The target is the addiction module toxin RelE, from bacteria: MPRFKKRGLEFLGSSLKDLKALPMKVKRQVGFDLDMVQGGEVPTSAKKMKGISGVVELIELYNKDTYRAVYVTNIGDLVYVLHCFKKKSKSGIKTPKEDIDLIRQRLRLARELSKKKETTP

The starting design is an 88-residue minibinder: MKSFREELREYIEVIGLEAVLFFIFLFGDDDDDGFGYNSREAQELANNLSLSEQVAIAKSRFSRLSPKSKAEAREAMREGARRKRRRQ

Backbone model:
């Protein structure tokens, strides 16, 4: 049986640097989940982001804090990681406005990058 | 198994070189000149190199990690391989 071709992984803006700055156990969990996503699977930590079509967030709990890695997979042949951040436990379930704005901005960038690749044979 | 080269070979066979290199990069302590991880380059290496050559590259990059980073990267590879085997 031929192996599934794994999708590429693109980190937009500072998202990779932000991921590397998270606690090591969080980085490890996000790394597993992103590898699964590249293979076409949906991690158990994944939840569709309300109000932003096609965008998914990985939600990791560590030391009473919530960490999130936000990505999109329905744009071209890549997994685009849009934003990685810590959300303090007192913020509830809602994603802060600043993070939502950044996610929307980088989603537009991902779409533009994908359009550029579609015009190249 | 006792040999780390054999351990890396097993990880590469189960989760692929790209994932192995990603975990090594993710836990790297150094700011290197690379500016970031490039999964396409890692996939090209996996496609163009023999398994023995892939192990050599992974081992070389792993050796640059601090002891703490080695432990974390190794645990990530081990858990990634374990999860992949459980789904098969």
């Amino acid at each position: 049986m031929p192996r599934f071709k794994k999708r590429g992984l693109e980190f937009l803006g500072s998202s990779l640097k932000d991921l590397k700055a998270l606690p090591m156990k969080v980085k490890r969990q996000v790394g597993f989940d992103l590898d699964m996503v590249q293979g076409g699977e949906v991690p158990t930590s994944a939840k569709k982001m309300k109000g932003i079509s096609g965008v998914v967030e990985l939600i990791e709990l560590y030391n009473k804090d919530t960490y999130r890695a936000v990505y999109v997979t329905n744009i071209g042949d890549l997994v685009y990681v849009l934003h990685c951040f810590k959300k303090k436990s007192k913020s509830g379930i809602k994603t802060p406005k600043e993070d939502i704005d950044l996610i929307r901005q980088r989603l537009r960038l991902a779409r533009e990058l994908s359009k550029k690749k579609e015009t190249t044979p | 198994m006792k040999s780390f080269r054999e351990e890396l070979r097993e990880y590469i066979e189960v989760i692929g070189l790209e994932a192995v290199l990603f975990f090594i990069f993710l836990f790297g302590d150094d700011d290197d000149d690379g500016f970031g991880y490039n999964s396409r380059e890692a996939q090209e290496l996996a496609n163009n190199l023999s398994l023995s050559e892939q192990v050599a590259i992974a081992k070389s990059r792993f050796s640059r990690l601090s002891p703490k980073s080695k432990a974390e990267a190794r645990e990530a590879m081990r858990e990634g391989a374990r999860r992949k085997r459980r789904r098969q």

The site spans a target strand around L9 and F11 and a helical surface where L16, L19, M24 and F32 lie among charged residues such as K20, K27 and R28. The binder meets it with its second, third and fifth helices. All structures and binding outcomes here are computed, and none is measured. Substitutions always refer to the binder.

The first candidate combines E18S, G28M and D29L, and is predicted to be a large setback. In the starting design, E18 on the second helix grazes target K6 and Q38, loop residue G28 grazes K20, and D29 has no lasting partner. The variant cannot be placed reliably, so contacts do not identify the cause.

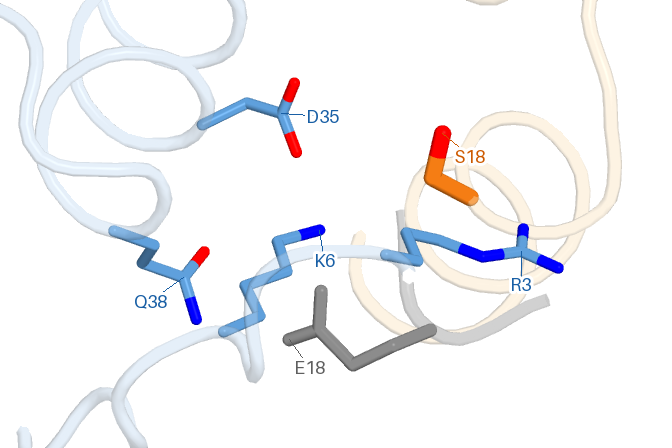
E18S near target K6, D35 and Q38, with the variant laid onto the earlier pose, the old side chain gray, the new one orange and target residues blue. Each close-up shows one of several predicted models, with close polar atoms joined by dashes; only those that persist from model to model count as bonds in the text.

With L26V, K68H and R83F, the binder is expected to bind less readily. L26, on the second helix, rests against target L19 and K27 and makes a backbone hydrogen bond to K27; the shorter valine keeps only the packing with K27. On the fifth helix, H68 largely gives up the contact with target M24, while F83 still meets F32. Lost packing is a plausible cause.

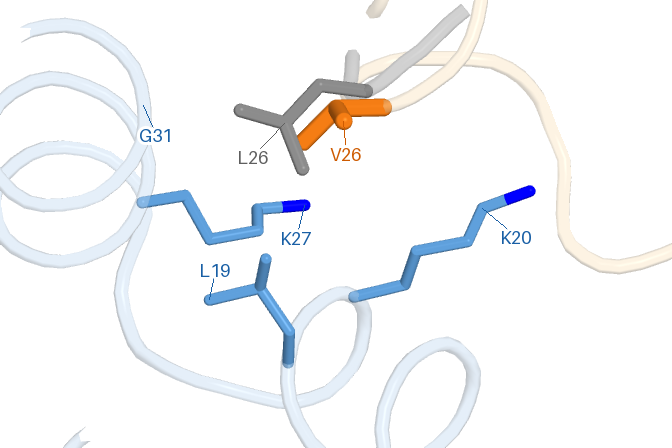
L26V beside target L19, K20 and K27.

Predicted affinity after Y37K and S69N stands level with that of the current lead, still the starting design. Neither position had a steady partner, and the new loop lysine only brushes target L16. Binder E75 loses its contact with R28 at no apparent cost.

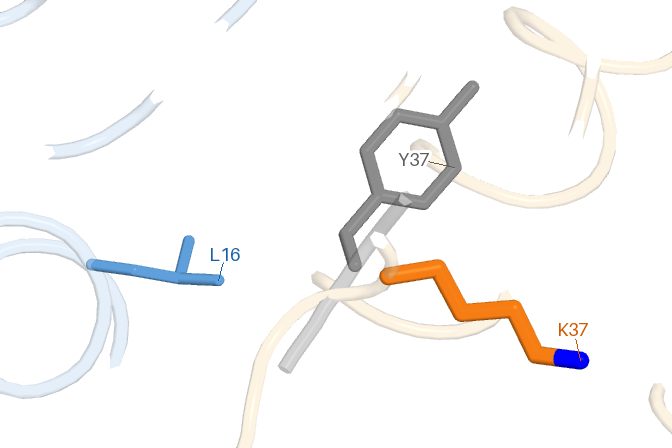
Y37K near target L16.

If E18W and S39E are introduced, binding is predicted to weaken. S39, on the third helix, nestles against target L9 and hydrogen-bonds to its backbone. Glutamate may be too long for that spot, or tryptophan ill suited to the polar surroundings of position 18, but the new arrangement is too uncertain to tell.

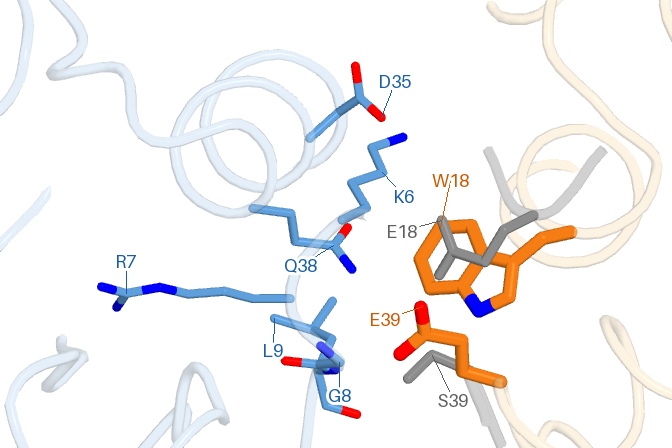
S39E and E18W with target K6, L9 and Q38.

Under R87Q, the modelled interface becomes neither stronger nor weaker. The substitution removes a salt bridge from the fifth helix to target E41, which suggests that this ion pair adds little.

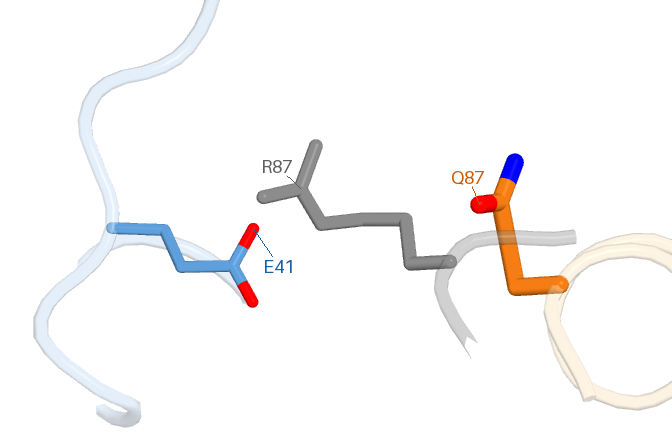
R87Q near target E41.

Pairing L26Y with F27Y is likely a setback for predicted binding. Y26 reaches further than leucine, adding target F11, L16 and G31 and hydrogen-bonding to the backbone of K27 and G31. However, Y27 loses M24, the binder shifts, and its F25 lets go of K20. The extra bulk may win local contacts by displacing others.

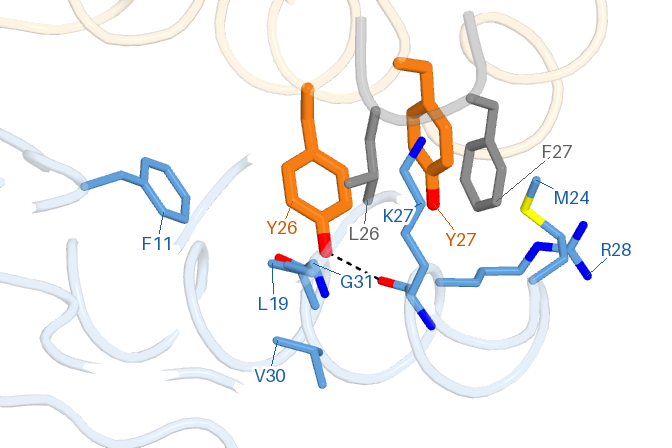
L26Y and F27Y among target F11, L19, M24, K27 and G31.

Carrying E18F and F22L, the binder is expected to bind far less readily. F22, on the second helix, lies against target L9 and F11, a greasy patch that leucine might cover less well. Position 18 also loses its charge, and without a dependable model of the complex the effects cannot be separated.

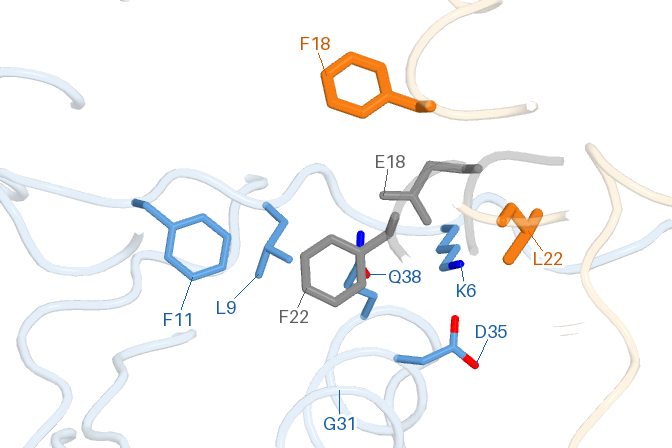
E18F and F22L, laid onto the earlier pose, near target K6, L9, F11 and Q38.

Computed affinity after L26Q and R87P falls far below that of the current lead, and no clear binding arrangement emerges. Glutamine brings a polar group to the contact with target L19, while proline can disrupt a helix. Since R87Q was tolerated, loss of the E41 salt bridge alone is an unlikely explanation.

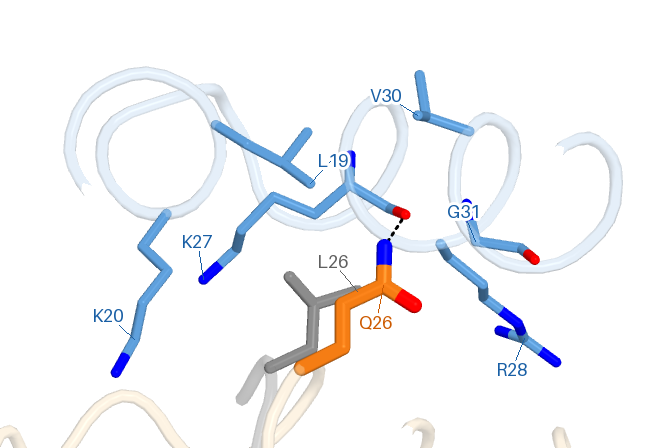
L26Q beside target L19, K20 and K27.

Once F25E and A76V are introduced, binding is predicted to improve. On the second helix, F25 lay against target L16 and K20; glutamate keeps the backbone hydrogen bond to K20 and adds a salt bridge to it. On the fifth helix, V76 retains alanine's contact with R28 and also reaches F32. Charge pairing, fuller packing or both may account for the gain. This candidate becomes the current lead.

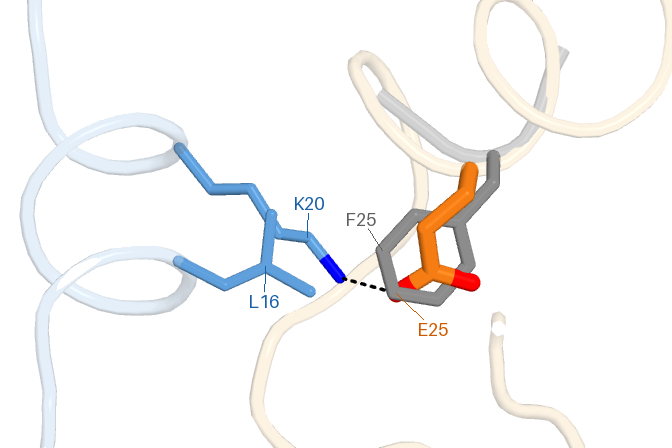
F25E beside target L16 and K20.

Under E18Q, E25W and V76F, the interface is expected to become much weaker. In the current lead, E18 forms a salt bridge with target K6, as E25 does with K20. Both charges disappear, and a large ring replaces the valine against R28 and F32. The binder's placement is unresolved, leaving lost attraction and crowding as possible causes.

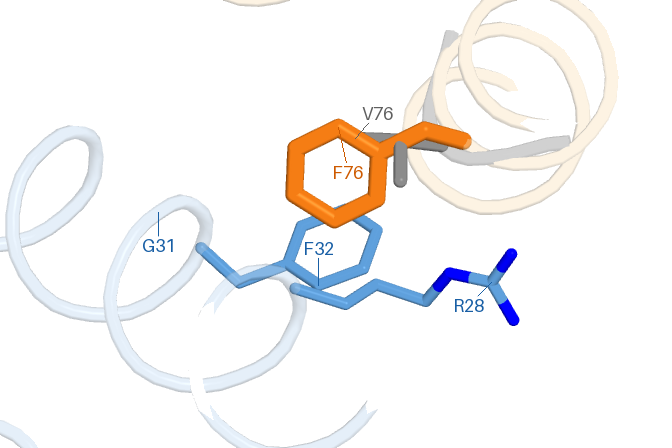
V76F near target R28, G31 and F32.

F27M is likely an improvement in predicted binding. At the end of the second helix, methionine touches target M24, K27 and R28, just as phenylalanine did. Elsewhere, binder F23 regains a contact with F32 and K68 leaves M24. A flexible side chain may settle among these long target residues more easily than a rigid ring. The substitution is carried forward.

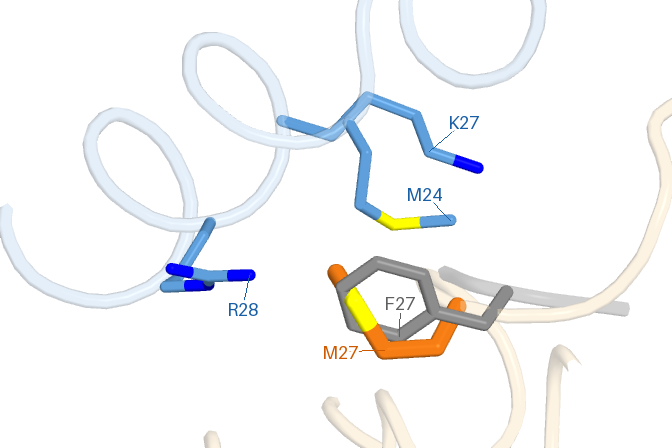
F27M among target M24, K27 and R28.

With E18D, F23Y and E75D added, the binder is expected to bind more readily. D18 trades a salt bridge with target K6 for a hydrogen bond to Q38, and Y23 lies against G31 and F32 as phenylalanine did. D75, on the fifth helix, forms a salt bridge with R28, which binder E72 relinquishes. The shorter acids may position their charges better, though the contacts single out no cause. All three substitutions join the current lead.

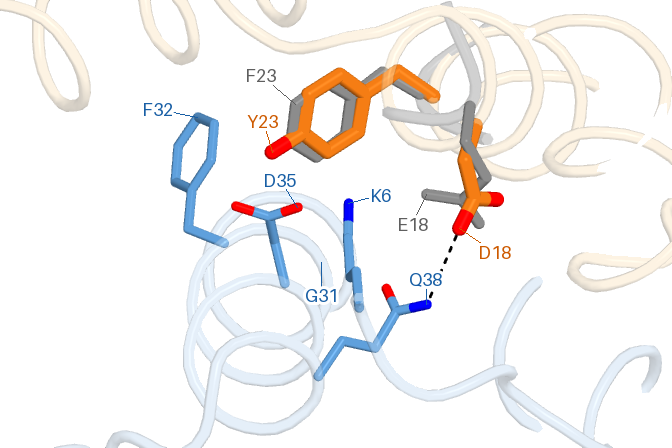
F23Y and E18D with target K6, G31, F32 and Q38.

Predicted affinity after G28A matches that of the current lead. The loop glycine's backbone hydrogen bond to target K27 gives way to glancing contacts with K20 and K27. A methyl group seems tolerable here, but glycine stays.

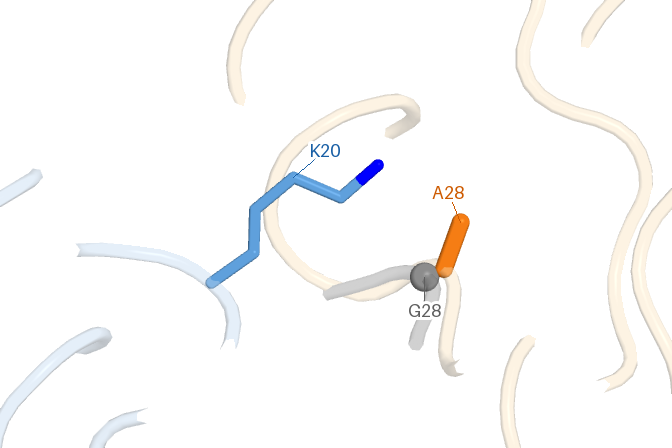
G28A near target K20.

If D31T, G36T and A46G are introduced, binding is expected to stay about the same. These loop and third-helix positions make no steady target contact before or after. Elsewhere, binder R40 gains a salt bridge with target D77 and F22 loses touch with G31, to no net effect.

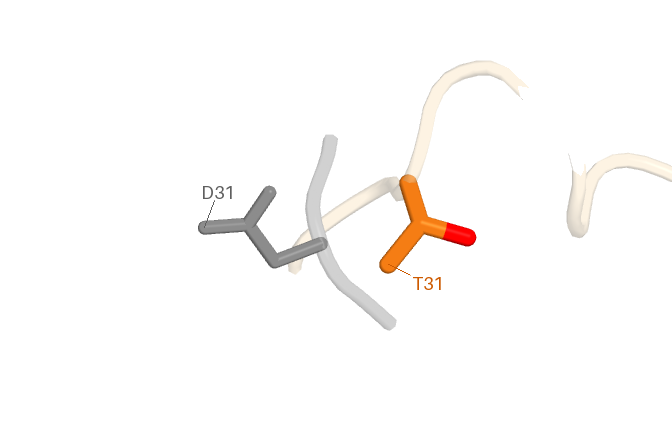
D31T, with no target residue close enough to draw.

Under K59L, the modelled interface keeps its strength. This fourth-helix position engages the target with neither side chain, which probably explains the indifference.

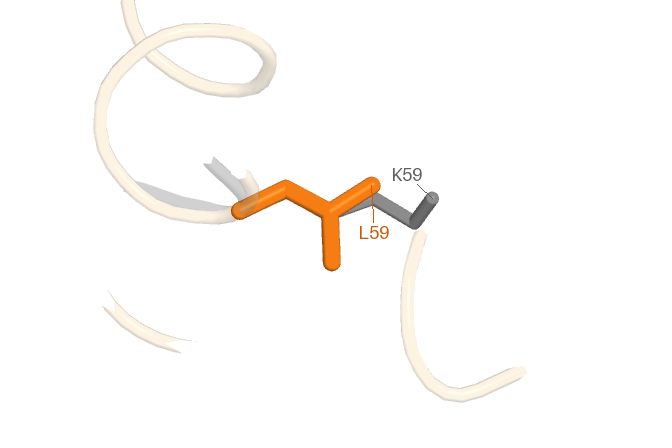
K59L, with no target residue close enough to draw.

Y23F is likely a wash for predicted binding. Either ring meets target G31 and F32, although binder V76 loses its contact with R28 in this variant. The hydroxyl appears dispensable, so the earlier gain probably came from E18D, E75D or both. The current lead keeps tyrosine.

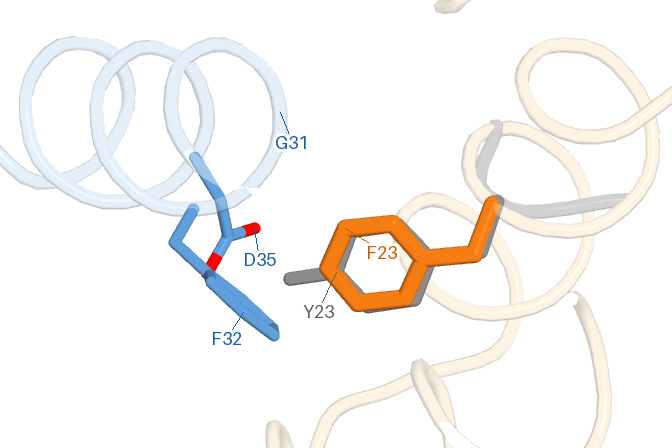
Y23F beside target G31, F32 and D35.

The best design carries E18D, F23Y, F25E, F27M, E75D and A76V, and is predicted to bind far better than the start, through a confidently modelled interface: MKSFREELREYIEVIGLDAVLFYIELMGDDDDDGFGYNSREAQELANNLSLSEQVAIAKSRFSRLSPKSKAEARDVMREGARRKRRRQ

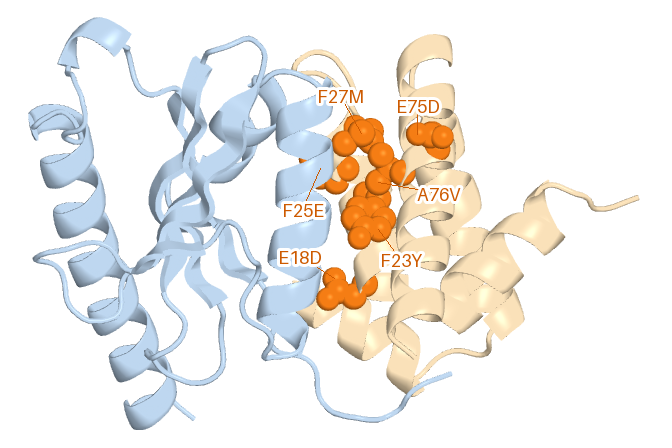
The final complex, with the target pale blue, the binder pale orange and the side chains that differ from the start as orange spheres.

The predictions favor a hydrophobic second helix bordered by acids. Binder F22 covers target L9 and F11, either phenylalanine or tyrosine at 23 meets G31 and F32, and L26 sits against L19 and K27. Methionine at 27, against M24, K27 and R28, is the one gain traced to a single substitution. The best design also places D18 by target Q38, E25 by K20, D75 by R28 and a compact V76 against R28 and F32, while S39 and Q43 hydrogen-bond to the target's backbone.

The predictions argue against removing the acid at 18 or replacing L26 with a smaller, bulkier or polar residue. They also caution against large side chains at 28, 39 and 76 and proline at 87, although all these warnings come from combined substitutions. The salt bridge to target E41 appears optional, and changes away from the interface are expected to offer little.